Interviewer: A tryptophan stands out on one helix of this site, on a probable thymidylate kinase from Sulfolobaceae. The target sequence is: MFLVSIEGIDGSGKTTLALKLVERLQKTGRRSLYTKEPFTPELTGMIERLGWNDPVALTLLFSADRRIHVKWMEEQNAEVVITDRYVHSTIAYQSAMGIEKEWIALVNSKFPQPQLTVLLDVDPNVAVSRIKKGDIFDFPEKRRLLEKVREKYLELARGDTFLVVDANRPIEEIQERVFTYLLERLP

The starting minibinder is: QSREELEYYYRQFQHAQRIYYRYSRPGGNGFPPAEREALWRLFVVMQRRLVRFLDENGLDYYYL

Here is the predicted structure of the unmutated complex.
């Protein structure tokens, strides 16, 4: 499988981009699969109950969930798998919450690296304004966290497997740029 | 509203994914390969319906 991860802060447009890319790949005749993390209903429930208050527990739960998710992805016989969040979400979010990146990377060292990581880089104020339910749960602490998470993503994105995209732009412009880039790299 | 319809289509898509996961578990007592393939195709159909709804209504999904 050719593994693509879509990364970015909450409200960056990951889900819409991932779904549209998979549909376009399917229209080219490639067996292509959309998926997301957290993946398992059981661990998703535990993560939701923890909230943002225990970054050590969150690191472990996301990583355990990811082990199950990777095994499942490998069994789907898909040419392309696009995952809405992956390892870099855990590194960015949990290191922004004060967890050492080296420890998070070690915990996640057994998972396959994506062939492509698309980072949707967006202004946190723009991202928050896009989240329709966020008005009820939009706290100043969350905005500060998202700025730190964005900084952690940009640090990670210095690698060769990242495509950084300005996610302040309209989704149709982003989708076309990412799809063209992806097609050039598919076998 | 189009937003309520978006949440409906997204939930249908998530339900199809969860069903496929439940019955295709790694190394487990899941469905035979042919039945798993049928469920995967249903999941893909629900995905396409969601994308079509987004495109037809000029909508984006920014949650998660």
């Amino acid at each position: 499988m050719f593994l693509v991860s879509i990364e970015g802060i909450d409200g960056s447009g990951k889900t819409t981009l991932a779904l549209k890319l998979v549909e376009r790949l399917q229209k080219t005749g490639r067996r292509s699969l959309y998926t997301k993390e957290p993946f398992t209903p059981e661990l998703t429930g535990m993560i939701e109950r923890l909230g943002w208050n225990d970054p050590v527990a969150l690191t472990l739960l996301f990583s355990a969930d990811r082990r199950i998710h990777v095994k499942w992805m490998e069994e789907q016989n898909a040419e392309v798998v696009i995952t809405d969040r992956y390892v870099h979400s855990t590194i960015a979010y949990q290191s922004a919450m004060g967890i050492e990146k080296e420890w998070i990377a070690l915990v996640n060292s057994k998972f396959p690296q994506p062939q492509l990581t698309v980072l949707l880089d967006v202004d946190p104020n723009v991202a928050v304004s896009r989240i329709k339910k966020g008005d009820i749960f939009d706290f100043p602490e969350k905005r500060r966290l998202l700025e730190k998470v964005r900084e952690k993503y940009l640090e990670l994105a210095r690698g060769d497997t990242f495509l950084v995209v300005d996610a302040n732009r309209p989704i149709e412009e982003i989708q076309e740029r990412v799809f063209t880039y992806l097609l050039e790299r598919l076998p | 509203q189009s937003r309520e319809e978006l949440e409906y289509y997204y939930r249908q898509f998530q339900h199809a994914q969860r069903i496929y996961y439940r019955y295709s578990r790694p190394g487990g007592n899941g469905f035979p390969p042919a039945e798993r393939e049928a469920l995967w195709r249903l999941f893909v159909v629900m995905q396409r319906r969601l994308v079509r709804f987004l495109d037809e209504n000029g909508l984006d999904y920014y949650y998660l």

What kind of evidence do we have?

Designer: Every structure and every change in binding comes from computation, with nothing measured at the bench. Replacements are in the binder, and each candidate is compared with the baseline, the best design so far.

Interviewer: What does Q47N, in the second helix, do?

Designer: Predicted affinity is far higher, making this the baseline. Glutamine hydrogen-bonded to target Q26. The shorter asparagine bonds to the backbone of target L19 and stays against V22. Binder Y10 also gains contacts with target T15 and Y34, suggesting that the shorter side chain lets the binder seat better.

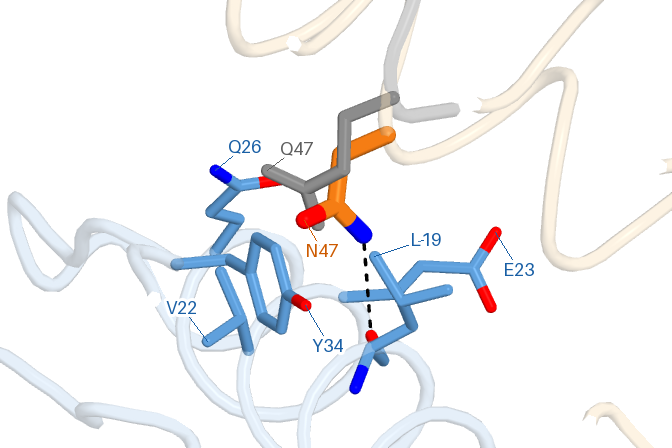
Q47N near target L19, V22 and Q26, with the old side chain gray, the new orange and target residues blue. The close-ups each come from a single predicted structure, whose polar contacts are dashed; the discussion ignores those that don't recur across predictions.

Interviewer: And Q17K with L54F, one in each helix?

Designer: The pair ranks far lower, with no reliable placement on the target. Q17 hydrogen-bonded to the backbone of target Y34 and lay against the tryptophan, W72, while L54 touched target T16. Added charge or bulk could be responsible.

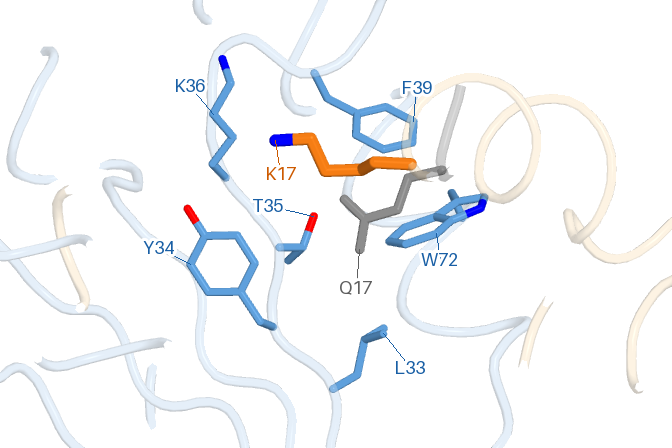
Q17K laid onto the earlier pose, near target Y34 and W72.

Interviewer: What about Y21W, Y61K and Y62Q?

Designer: They are predicted to bind far worse, and the pose becomes uncertain. Y21 nestled among target F39, T40, I68 and W72. In the tail, Y61 met target T15 and T16, and Y62 covered G11 through G13 and R130. Any of these tyrosines might be the costly loss.

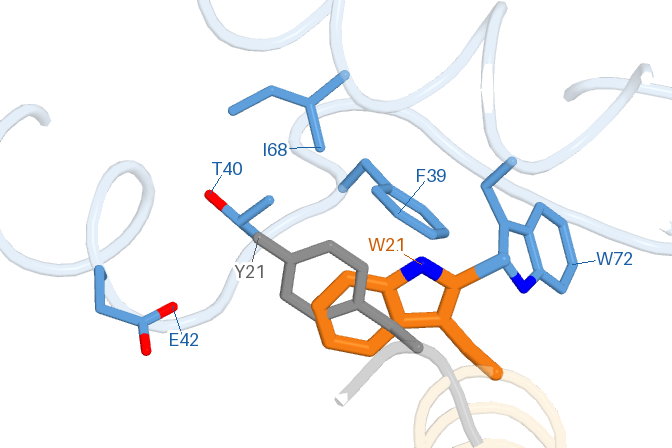
Y21W near target F39, I68 and W72.

Interviewer: How do S24K, W40Y and L54M fare?

Designer: They outperform in silico, and all three enter the baseline. Y40 keeps tryptophan's contact with target R31, trading other packing for a hydrogen bond to the S32 backbone. Flexible M54 reaches target L19 as well as T16. Loop position 24 goes from marginal contact to nothing steady. The credit can't be divided.

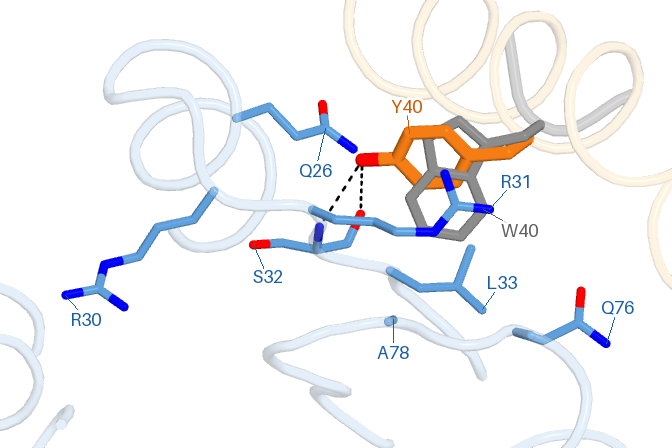
W40Y near target R31, S32 and L33.

Interviewer: What happens with R18L and Y21R in the first helix?

Designer: Predicted affinity is much lower. L18 still touches target P41 but loses arginine's packing and backbone hydrogen bond at F39. R21 gains a salt bridge to target E42 while leaving I68. The new charge pair apparently can't cover those losses.

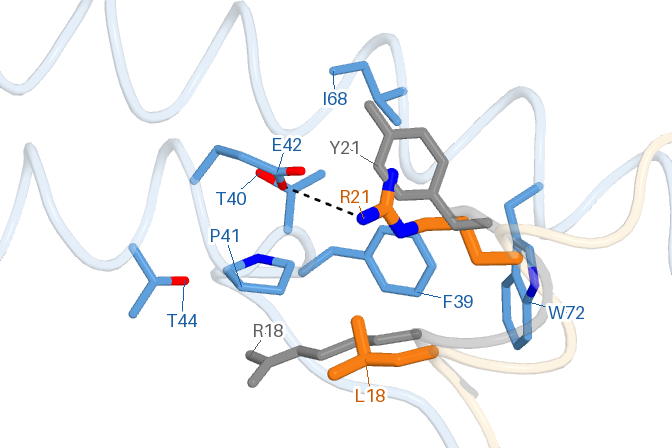
Y21R and R18L near target F39, P41, E42 and I68.

Interviewer: And Y20F with N29H?

Designer: They are predicted to be harmless, with no gain, so the baseline stays. Without its hydroxyl, position 20 loses a hydrogen bond to target E75 and only grazes W72. Loop position 29 loses a faint touch on E75. These contacts seem dispensable.

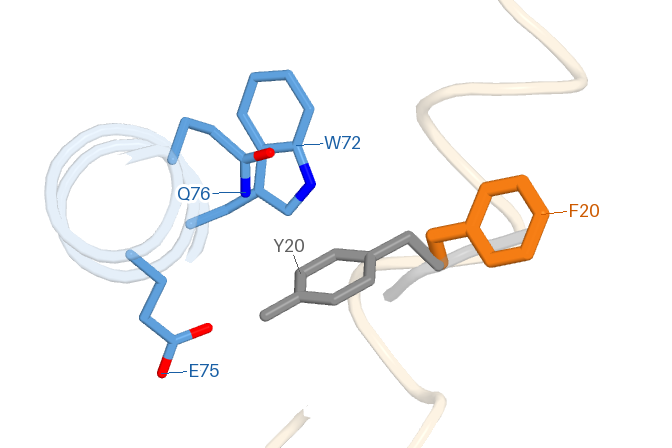
Y20F near target W72 and E75.

Interviewer: What about Q14D, R18W and R36F?

Designer: This candidate underperforms in silico. D14 gains a salt bridge to target K36, but W18 retains only target P41. F36 rests on target Q76, giving up arginine's bond to the E75 backbone. Losing hydrogen bonds to the backbone may be the cost.

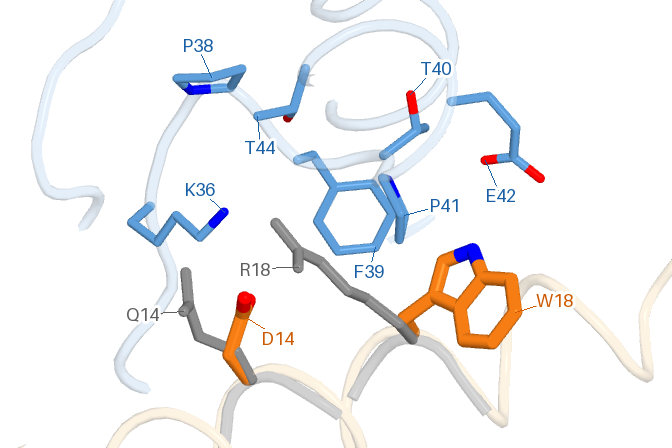
R18W and Q14D near target K36, F39 and P41.

Interviewer: What does Q17P do?

Designer: It is predicted to be very harmful. The bond to target Y34 and the packing on W72 both vanish. Proline also tends to bend helices, so contacts and shape may both suffer.

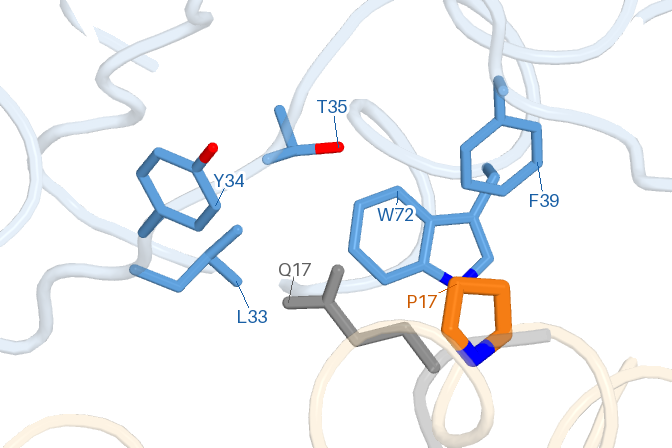
Q17P near target Y34 and W72.

Interviewer: How about R3Y, Y10Q and F13Y, all in the first helix?

Designer: Together they rank lower. Y3 gains contact with target K132. Q10 keeps a hydrogen bond to target Y34 but loses the ring's packing on T15, Y34 and K36. Y13 loses target L19, perhaps because a hydroxyl suits that greasy spot poorly.

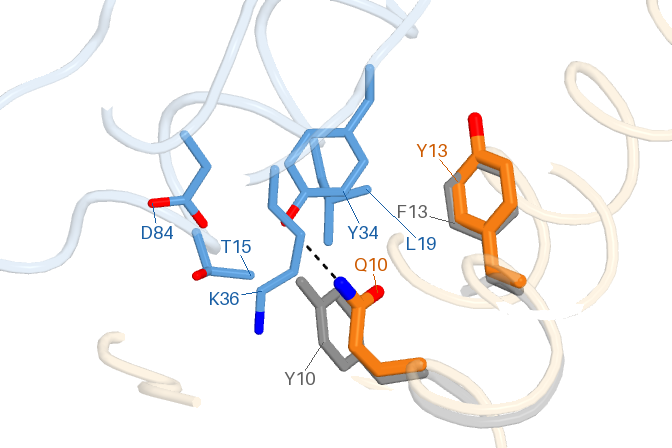
Y10Q and F13Y near target T15, L19 and Y34.

Interviewer: And V44N with N47Y?

Designer: Predicted affinity is far lower, and no dependable pose emerges. V44 lay against target Q26, and N47 bonded to the target's L19 backbone. Tyrosine may be too large where even glutamine ranks below asparagine, though V44N could contribute.

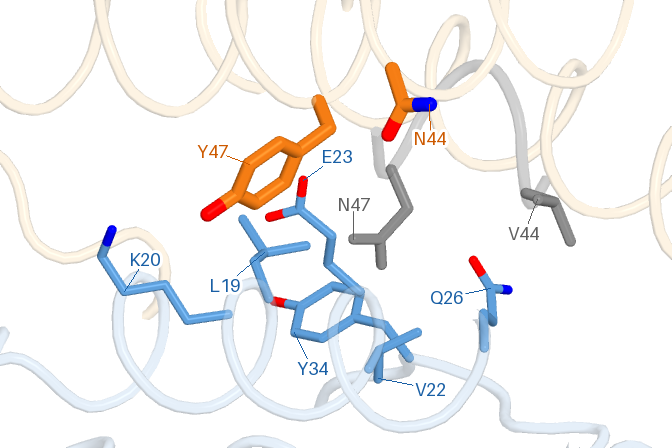
N47Y and V44N near target L19, V22 and Q26.

Interviewer: What about Y63A in the tail?

Designer: It ranks about level and isn't kept. Neither side chain holds steady contact with the target, so this ring seems optional.

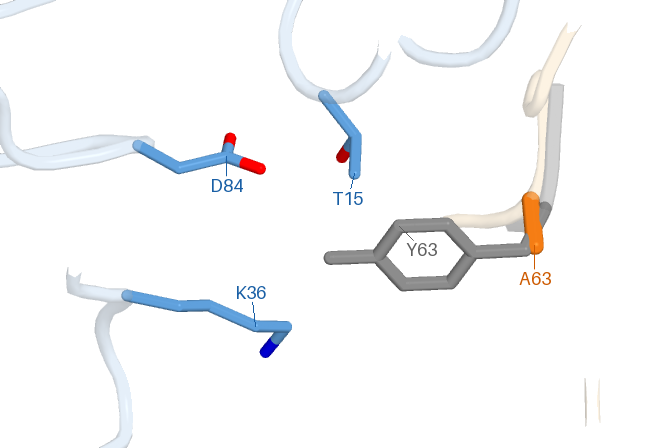
Y63A near target T15, K36 and D84.

Interviewer: And D55P, late in the second helix?

Designer: That is predicted to bind much worse, with no trustworthy pose. Aspartate formed a salt bridge with target K20. Proline removes the charge and may also distort the helix leading into the tail.

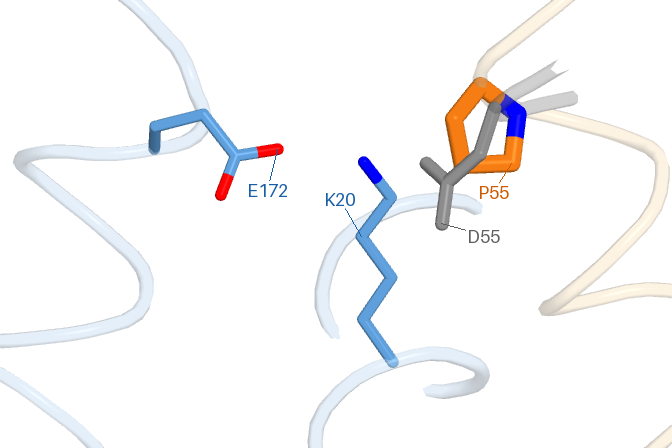
D55P laid onto the earlier pose, near target K20 and E172.

Interviewer: What does E7T change?

Designer: Predicted affinity is essentially unchanged, as is the baseline. This first-helix position makes no lasting target contact either way.

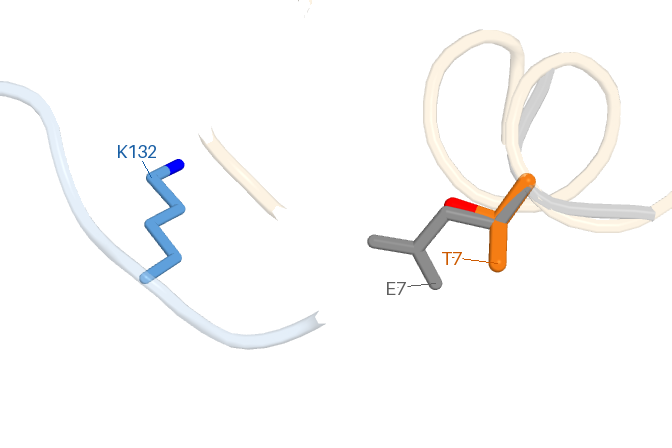
E7T near target K132.

Interviewer: And R48A in the second helix?

Designer: It underperforms badly in silico. Arginine and alanine both merely brush target E23, so their contacts don't explain it. The binder does shift, with Y21 leaving target T40 and D60 leaving target T16.

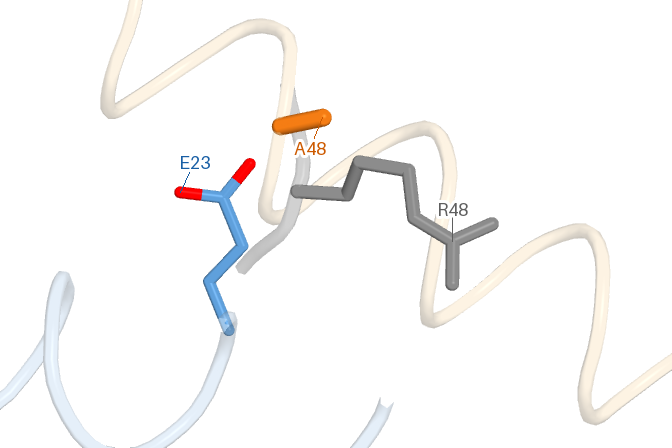
R48A near target E23.

Interviewer: How do Y20I and R22L do?

Designer: They rank about the same and aren't adopted. I20 gives up target W72 and E75, and L22 loses arginine's salt bridge to target E42. That charge pair apparently adds little.

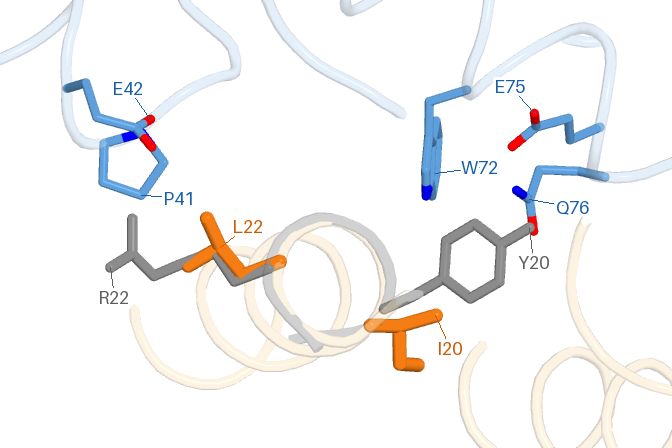
Y20I and R22L near target E42, W72 and E75.

Interviewer: What about Y10E, D60S and Y63A?

Designer: The combination is predicted to be strongly harmful. E10 keeps the bond to target Y34 and adds a salt bridge to K36, but loses the ring's packing. S60 touches target T16 as aspartate did, and Y63A was neutral alone. I suspect position 10, though it isn't isolated.

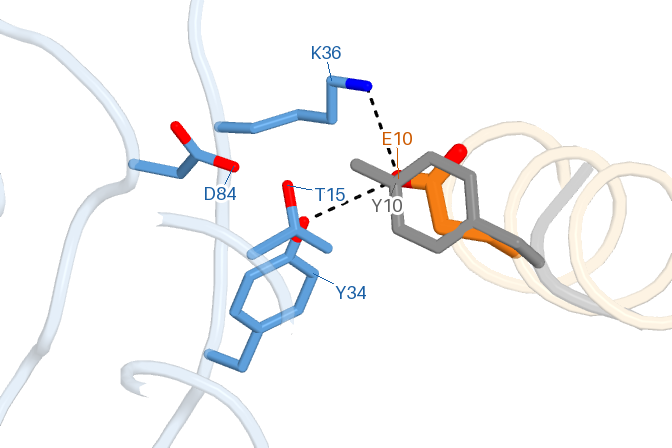
Y10E near target T15, Y34 and K36.

Interviewer: And Y20I by itself?

Designer: It is predicted to be harmless, leaving the baseline in place. Contacts with target W72 and E75 disappear again, supporting the idea that this tyrosine is expendable.

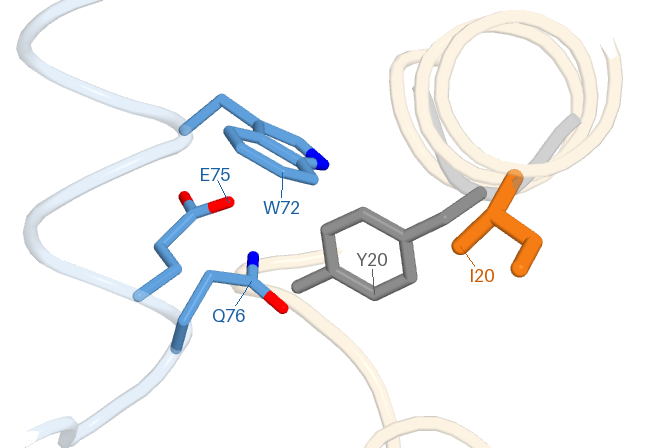
Y20I near target W72 and E75.

Interviewer: What about Y20S with L64N?

Designer: Predicted affinity is higher, and both join the baseline. S20 trades the bond to target E75 for one to W72. At the tail's tip, leucine only skimmed the target. N64 bonds through its backbone to target K14, hydrogen-bonds to T15 and D84, and lies against K36. An amide plausibly suits that polar pocket, though neither replacement is tested alone.

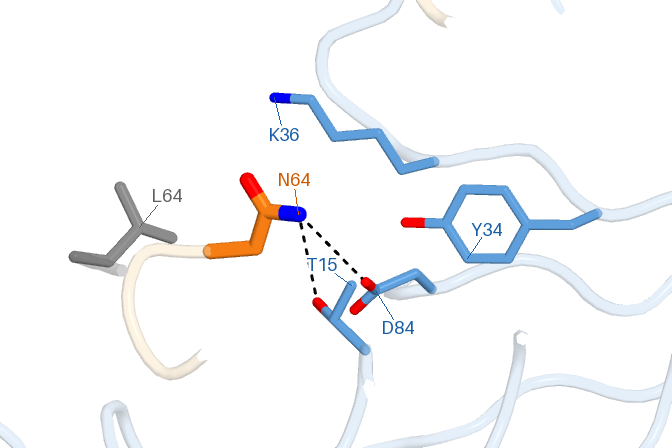
L64N near target T15, K36 and D84, with the old binder laid onto the new pose.

Interviewer: Which design comes out best overall?

Designer: That one, carrying Y20S, S24K, W40Y, Q47N, L54M and L64N. It ranks far above the start, with a confidently predicted interface. Its sequence is: QSREELEYYYRQFQHAQRISYRYKRPGGNGFPPAEREALYRLFVVMNRRLVRFMDENGLDYYYN

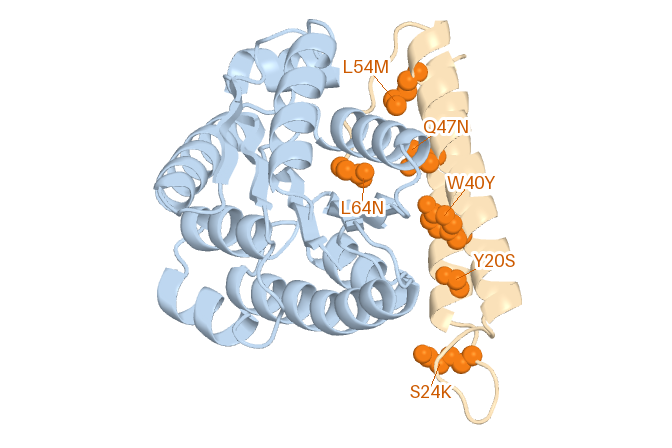
The final complex, with the target pale blue, the binder pale orange and side chains that differ from the start as orange spheres.

Interviewer: So what does this target want from a binder?

Designer: The predictions favor small polar side chains that reach its backbone, most clearly N47 at target L19 and probably Q17 at target Y34. With less certainty, since these changed in groups, they favor aromatic Y10 and F13 against target Y34, Y21 between target F39 and W72, R18 bonding to the target's F39 backbone, and Y40 and M54 along the second helix. The favored tail keeps Y61 and Y62 and ends in a polar residue near target T15 and D84.

They also favor retaining R48, for unclear reasons, and D55 opposite target K20. Binder positions 7, 20, 22, 29 and 63 look tolerant. What they disfavor is proline in the contacting helices, probably bulk at 47, and giving up aromatic packing for a new salt bridge.